# Designing a minibinder against a Thalassovita STAS domain protein

The target is a STAS domain-containing protein from Thalassovita, and the sequence used may be a single domain of it. Its binding site is mostly helical, with a few loop residues, and mixes hydrophobic and polar side chains.

Target sequence: MPDTALQITLDSASTFETLVPFRDALVCLPEGKTAELELDLTEDAPPSVVFAFGQLLAAAGKENRVSRENLADLAEANVPFSAMLAQTGLGPVLTETV

Starting binder, 63 residues in three helices: MNIMEEVYKEVIKYAGGKPISKKRKKRIKKVLDELNKENTLEELKLAKKIVLDFIEELKKLSQ

Structure prediction before any mutation:
């Protein structure tokens, strides 16, 4: 399996604990492999959970566990995620730091 | 101390490494204060653990 698909849903029921399996999947990736992320994010997801999710992605991107291109695609497809990136200044960290 | 701000600073140090201007810091601080108020102290401690433990695991794997 050349690509590892990894899906996460963030909605009104999400908590910080929702992020734990996602985080653990990124840790467990085979060395040198990246995840291909799929994000289902609703506008009513708690902003603090979305922010914490973005912080996990910043760290994962730094370590090449997710490509910068995939991160940019997620932001373009997900308005609430893009809005969080703009409000917090995480956008450049996710897409430009490589 | 704002736990969300603490976590943010550690993540930027690890992943971004950029100097923080006074203007950027002020705007981000407002957002972090609001996020901090949304949650209980125990929820914020959990968020901190989730994010910072991830960074420590990544450091161990990368040398």
């Amino acid at each position: 399996m050349p690509d590892t698909a990894l899906q996460i849903t963030l909605d009104s029921a999400s908590t910080f604990e929702t992020l734990v399996p996602f985080r653990d999947a990124l840790v467990c990736l085979p060395e040198g492999k990246t995840a291909e992320l799929e994000l289902d994010l609703t506008e009513d997801a708690p902003p603090s959970v979305v922010f914490a999710f973005g912080q996990l992605l910043a760290a994962a991107g730094k370590e090449n566990r997710v490509s910068r291109e995939n991160l940019a695609d997620l932001a373009e497809a997900n308005v609430p995620f893009s809005a969080m990136l703009a409000q917090t200044g995480l956008g450049p960290v996710l897409t430009e730091t490589v | 101390m704002n736990i969300m701000e603490e976590v943010y600073k550690e993540v930027i140090k690890y992943a971004g490494g950029k100097p923080i201007s006074k203007k950027r810091k002020k705007r981000i601080k407002k957002v972090l204060d609001e996020l901090n108020k949304e949650n209980t102290l125990e929820e914020l401690k959990l968020a901190k653990k989730i994010v910072l433990d991830f960074i420590e695991e990544l450091k161990k794997l990368s040398q």

Every structure and verdict here comes from computation, and none from measurement. Each candidate mutates the running best, initially the starting binder, and is compared with it. Mutations are always in the binder and carry forward only where stated.

## 1. A15N+N39M

Q: What does A15N+N39M do to the starting binder?

A: Predicted affinity decreases. Binder Ala15 rests against target Ala58, whereas asparagine meets target Lys62 and Val93. In a binder loop, Met39 still touches target Phe16 but loses Asn39's hydrogen bond to target Ser48. Either mutation could be responsible.

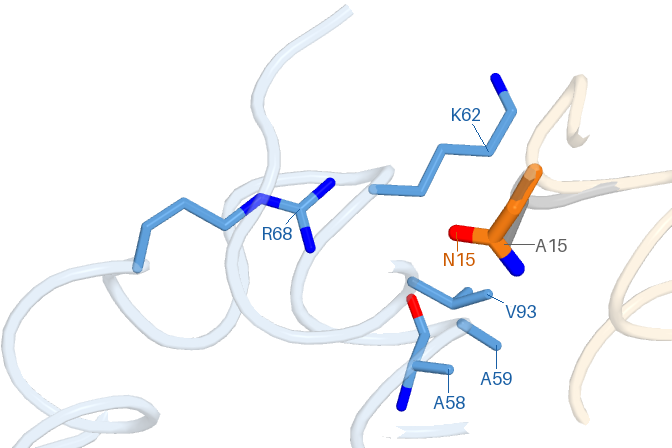
A15N near target Ala58, Lys62 and Val93, with the old side chain gray, the new one orange and target residues blue. These views use one predicted model apiece and draw its polar contacts as dashes; the text goes by what most predictions agree on, which may be fewer bonds.

## 2. Y14F+A47D

Q: How does Y14F+A47D fare?

A: The modelled interaction gets much weaker. The binder cannot be placed reliably, so its new contacts are unknown. Phenylalanine lacks the hydroxyl that binder Tyr14 offers target Glu63, and Asp47 introduces a charge where alanine lies against target Phe16, a plausibly costly mismatch.

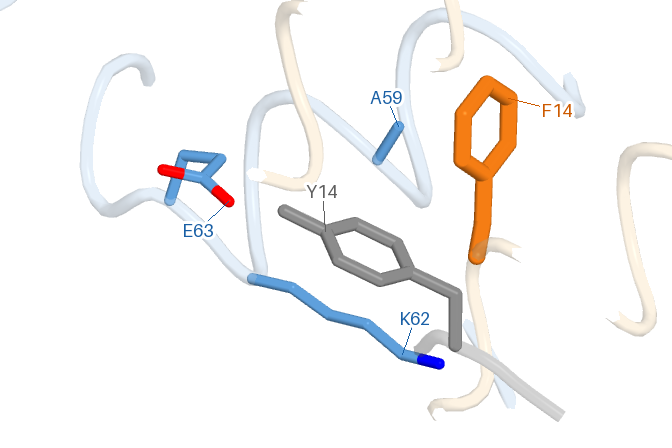
Y14F with target Ala59, Lys62 and Glu63.

## 3. A15D+L61M

Q: Where does A15D+L61M stand?

A: It scores below the running best. Binder residue 15 trades target Ala58 for Val93, while Met61 makes firmer contact with target Val27. Binder Val31 also loses target Gln87, and binder Leu58 loses target Arg65. A carboxylate may be ill suited to alanine's small nonpolar spot.

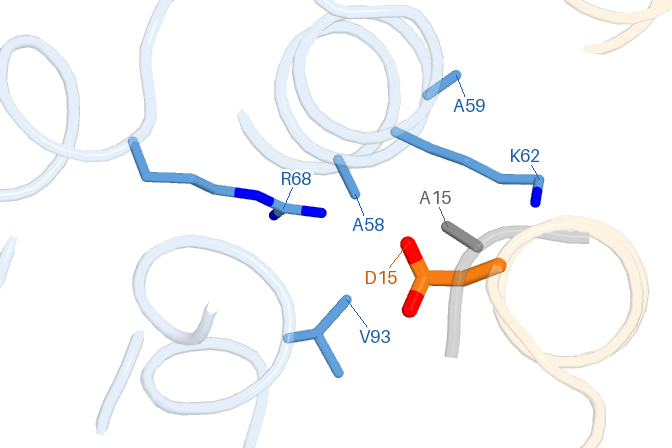
A15D beside target Ala58, Lys62 and Val93.

## 4. Y14F+R27K

Q: What follows from Y14F+R27K?

A: Predicted affinity is about unchanged. Binder Phe14 loses the hydrogen bond but keeps its ring against target Ala59, Lys62 and Glu63. Binder residue 27 hardly engages the target in either form. That hydrogen bond appears dispensable, which points to A47D as the likelier problem in candidate 2.

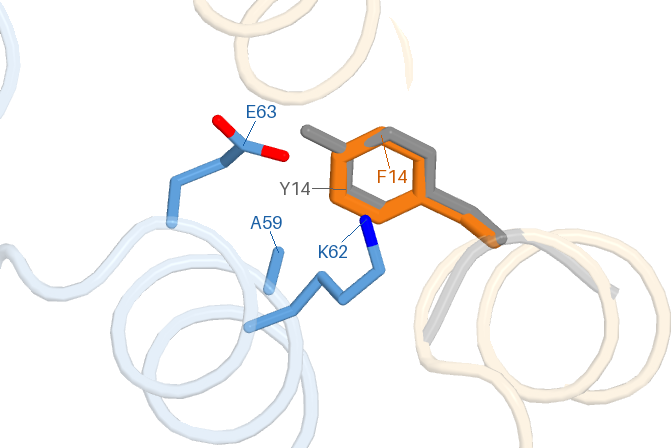
Y14F alongside target Ala59, Lys62 and Glu63.

## 5. V11L+S62N

Q: How does the interface respond to V11L+S62N?

A: The candidate scores about level with the running best, which stays in place. Binder Leu11 keeps target Gln55 and reaches Ala58, while binder Asn62 hydrogen-bonds to target Glu63. Other contacts appear, but binder Ala15 loses target Ala58, so gains and losses may cancel.

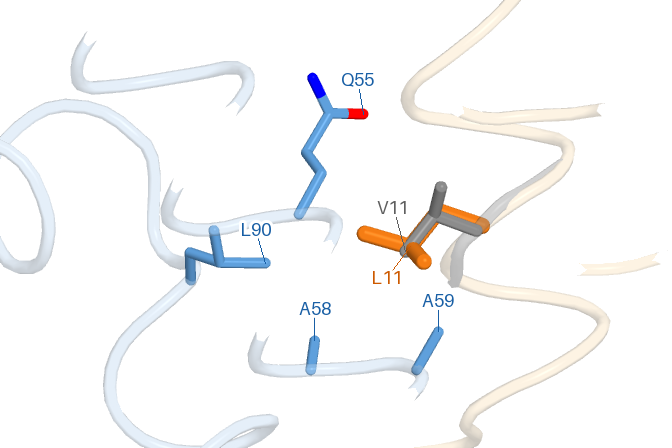
V11L with target Gln55, Ala58, Ala59 and Leu90.

## 6. Y14I+L61M

Q: What is the effect of Y14I+L61M?

A: The modelled interface deteriorates. Binder Ile14 only grazes target Lys62, giving up tyrosine's broad contact, while Met61 again meets target Val27. Since phenylalanine is tolerated at position 14, a flat ring probably covers this surface better than a short, branched side chain.

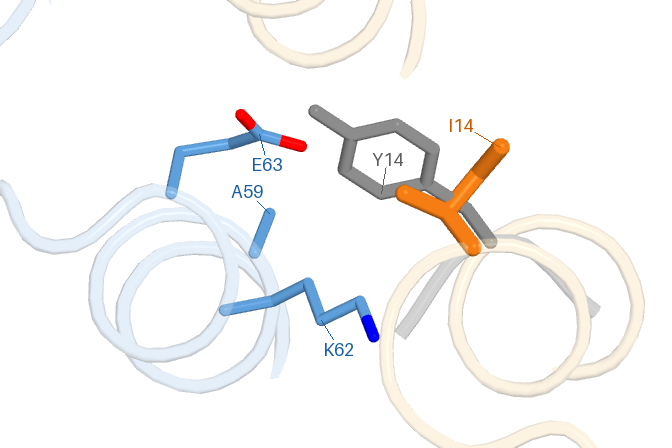
Y14I near target Ala59, Lys62 and Glu63.

## 7. I12V+I55F

Q: How does I12V+I55F compare?

A: The pair is computed to be unfavorable. Shortening binder Ile12 removes its contact with target Val93. Binder Phe55 settles against target Ala59, which isoleucine only brushes. The cost could lie in the lost hydrophobic contact or in accommodating the larger ring.

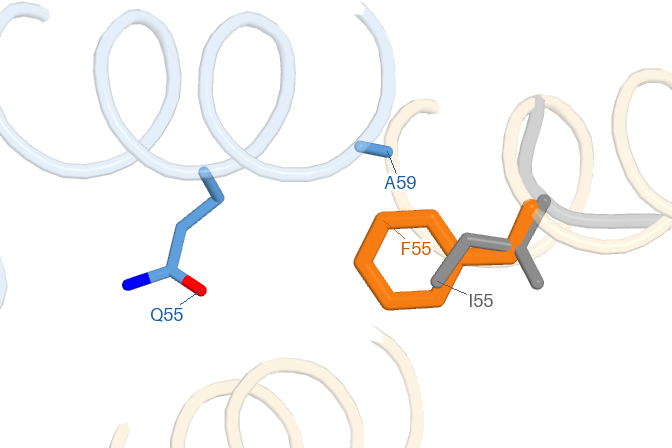
I55F with target Gln55 and Ala59.

## 8. I28H+A47T

Q: What happens with I28H+A47T?

A: Predicted affinity increases, and both mutations enter the running best. Binder Ile28 simply leans on target Thr88, but histidine, with its ring nitrogens, hydrogen-bonds to that residue's backbone. Binder Thr47, small and uncharged, keeps contact with target Phe16.

Meanwhile, binder Tyr8 moves its hydrogen bond from the backbone of target Thr88 to that of Gly89, and binder Met4 leaves target Phe16. A polar partner for the target backbone may explain the gain, though neither mutation is tested alone.

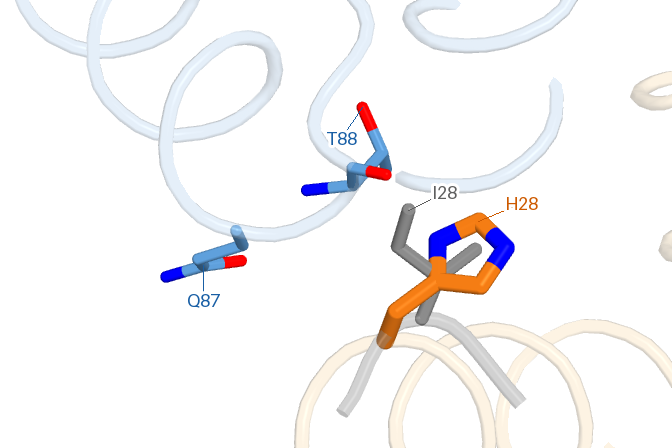
I28H beside target Gln87 and Thr88.

## 9. G16K+V51I

Q: What does G16K+V51I do to the new running best?

A: The modelled interaction gets stronger, and both mutations carry forward. Binder Gly16 scarcely reaches the target, whereas lysine's long side chain lies against target Val93. Binder Ile51, a carbon larger than valine, keeps target Gln55 and adds Ala52. Either may fill spare space.

Hydrogen bonds to the target backbone also rearrange: binder Tyr8 returns to Thr88, binder His28 switches to Gln87, and binder Arg24 gains Gly89.

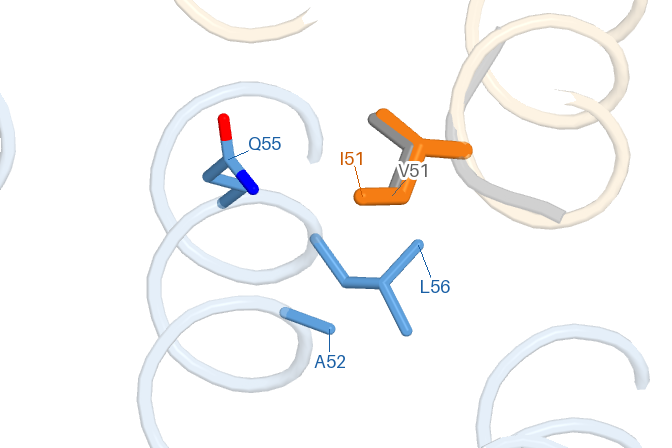
V51I with target Ala52, Gln55 and Leu56.

## 10. H28N+L32A

Q: How does H28N+L32A turn out?

A: Predicted affinity decreases. Neither shorter side chain stays in touch with the target. Binder residue 28 gives up target Gln87, Thr88 and Gly89, and residue 32 gives up target Phe51. Binder Arg27 and Val31 take over some of these contacts, apparently without making up for the lost reach.

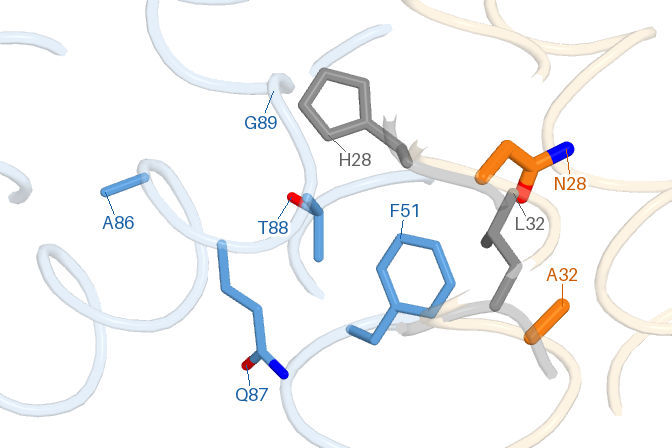
H28N+L32A near target Phe51, Gln87, Thr88 and Gly89.

## 11. K16V+F54Y

Q: What comes of K16V+F54Y?

A: This candidate scores below the running best. Binder Val16 still touches target Val93. Binder Tyr54 retains most of phenylalanine's packing and hydrogen-bonds to the backbone of target Leu56 and Ala60. The contacts offer no clear explanation, though burying a hydroxyl in this largely nonpolar pocket may be costly.

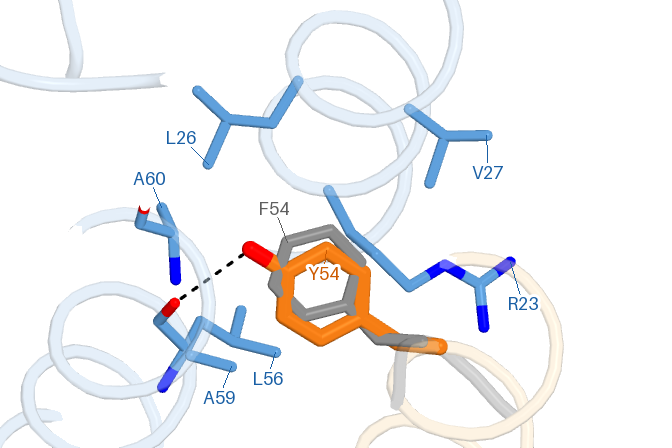
F54Y among target Arg23, Leu26, Val27, Leu56, Ala59 and Ala60.

## 12. A15P+L58I

Q: Where does A15P+L58I land?

A: The modelled interface deteriorates sharply. Binder Pro15 meets target Lys62 in place of Ala58, binder Ile58 loses target Arg65, and binder Lys16 comes off target Val93. Proline lacks the backbone NH used in helical hydrogen bonding and may distort helix 1, although its effect is not isolated.

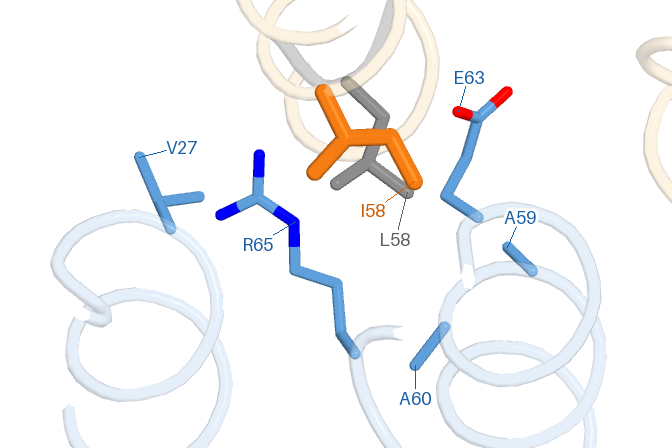
L58I with target Ala59, Glu63 and Arg65.

## 13. V7L+V11M

Q: What is the result of V7L+V11M?

A: Predicted affinity decreases steeply. Binder Leu7 gains a backbone hydrogen bond with target Gln55, and Met11 extends from that residue onto target Ala58 and Ala59. However, binder Tyr8 loses its bond to target Thr88, while binder Ala15 and Lys16 lose their packing. Leucine is tolerated at position 11 in candidate 5, so methionine's length or the combined bulk may displace helix 1.

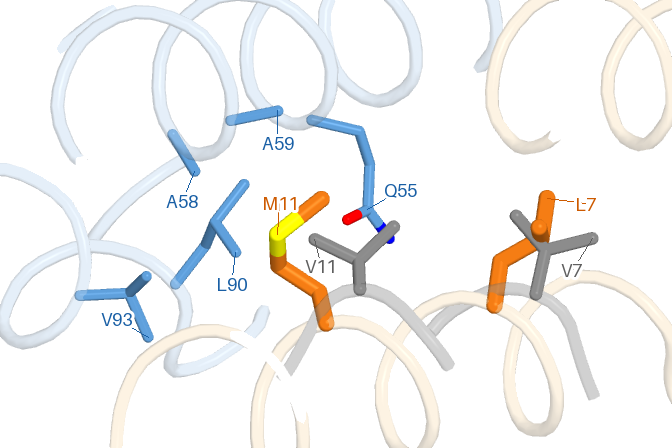
V7L+V11M near target Gln55, Ala58 and Ala59.

## 14. I12L+R24Y

Q: How does the design respond to I12L+R24Y?

A: The modelled interaction gets weaker. Binder Leu12 only skims target Val93, and Tyr24 loses arginine's hydrogen bond to the backbone of target Gly89. Binder His28 also detaches from target Gln87, Thr88 and Gly89, suggesting that the disturbance spreads along helix 2.

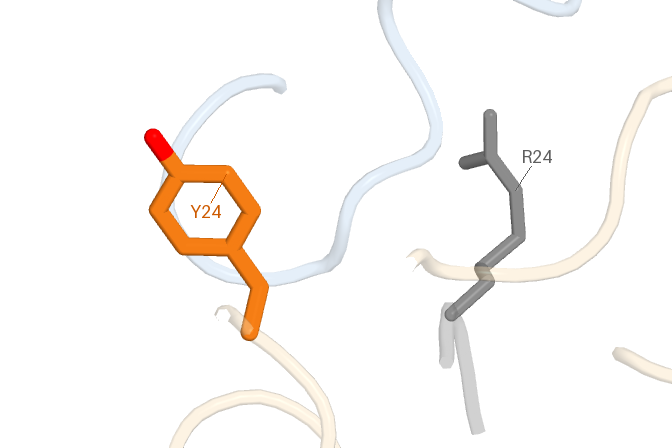
R24Y, with the old binder laid onto the new pose and no target residue close enough to draw.

## 15. M4V+L35T

Q: What does M4V+L35T bring?

A: The modelled interface holds about steady, and the running best is retained. Binder Val4 has only slight contact with target Phe51, where methionine rests, and Thr35 keeps target Ser48 while losing Pro47 and Phe51. These particular contacts seem to contribute little.

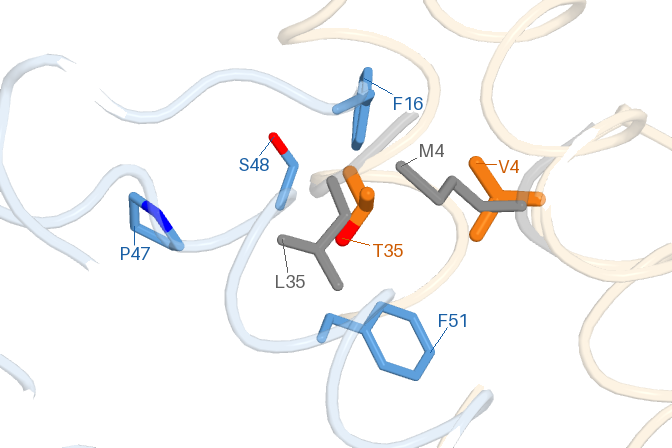
M4V+L35T with target Phe16, Pro47, Ser48 and Phe51.

## 16. K16L+F54V

Q: How does K16L+F54V perform?

A: It is computed to be unfavorable. Binder Leu16 keeps target Val93 and adds Glu96, but binder Val54 reaches only target Arg23 and Leu56. Binder Ile50 gains target Leu56 yet loses its backbone hydrogen bond with Arg23. Valine probably leaves much of phenylalanine's pocket empty, though losing lysine could also matter.

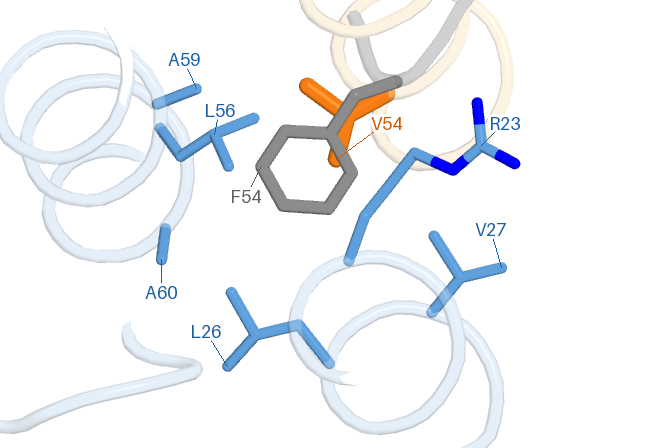
F54V among target Arg23, Leu26, Val27, Leu56, Ala59 and Ala60.

## 17. L32Y+I51L

Q: What changes with L32Y+I51L?

A: The modelled interface deteriorates. Binder residue 32 leaves target Phe51 and hydrogen-bonds to the Thr88 backbone, while binder Leu51 adds target Leu56. Binder Tyr8 shifts its bond from target Thr88 to Gly89, and binder Met4 loses target Phe51. The tyrosines may compete for the same stretch of backbone.

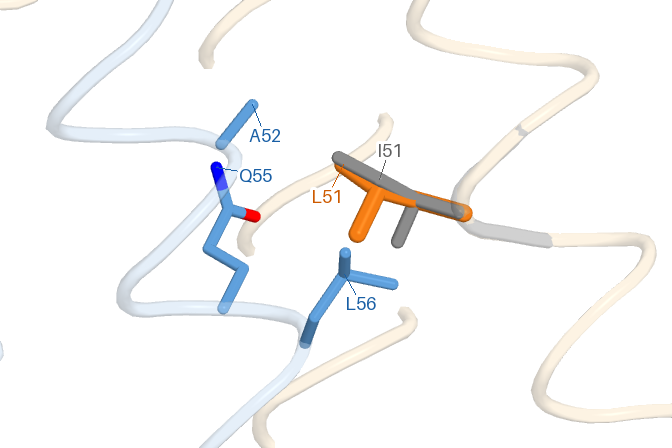
I51L beside target Ala52, Gln55 and Leu56.

## 18. H28T+I50W

Q: How does H28T+I50W fare?

A: It scores far below the running best. Binder Thr28 bonds to the backbone of target Thr88 but lacks histidine's contacts with Gln87 and Gly89. Binder Trp50 spreads onto target Glu17 and Arg23, while binder Leu46 loses target Phe16 and Glu17, perhaps crowded out by the large ring. New hydrogen bonding from binder Glu38 to target Ser48 apparently does not compensate.

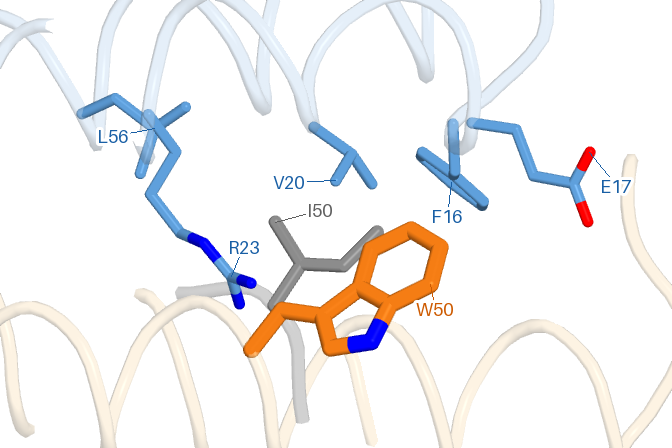
I50W with target Phe16, Glu17, Val20 and Arg23.

## What the predictions favor

The overall best is candidate 9, which carries G16K+I28H+A47T+V51I. It scores far above the starting binder, and its interface is predicted with confidence.

Final sequence: MNIMEEVYKEVIKYAKGKPISKKRKKRHKKVLDELNKENTLEELKLTKKIILDFIEELKKLSQ

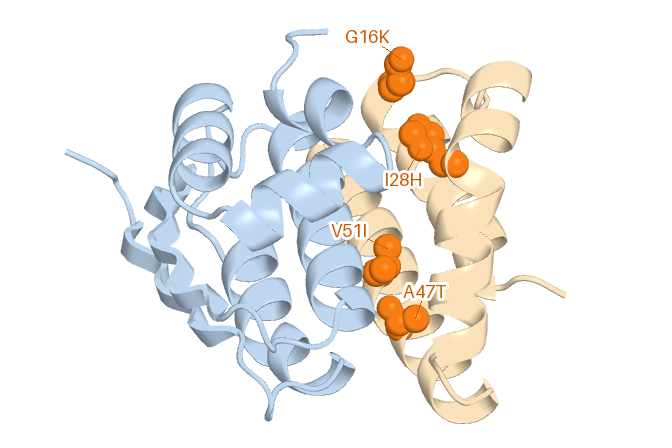
The final complex, with the target pale blue, the binder pale orange and the G16K+I28H+A47T+V51I side chains as orange spheres.

Because mutations come in pairs, preferences at single positions are inferences. On binder helix 1, the predictions favor an aromatic ring at 14 against target Ala59, Lys62 and Glu63, a small alanine at 15, and Ile12 and Lys16 against target Val93. Binder Tyr8 spans target Phe51, Thr88 and Leu90 but is never varied.

On helix 2, they favor Arg24 and His28, polar side chains that reach the target backbone from Gln87 to Gly89, and hydrophobic Leu32 against target Phe51. On helix 3, they favor Phe54 filling its largely nonpolar pocket, aliphatic Ile50, Ile51 and Leu58 around it, and a small, uncharged residue at 47 facing target Phe16. Binder positions 4 and 35 tolerate smaller side chains.

The predictions argue against aspartate at binder position 47; asparagine, aspartate or proline at 15; losing the ring at 14 or 54; and adding a hydroxyl at 54. They also disfavor alanine or tyrosine at 32, shorter polar residues at 28, tryptophan at 50, and enlarging 7 and 11 together.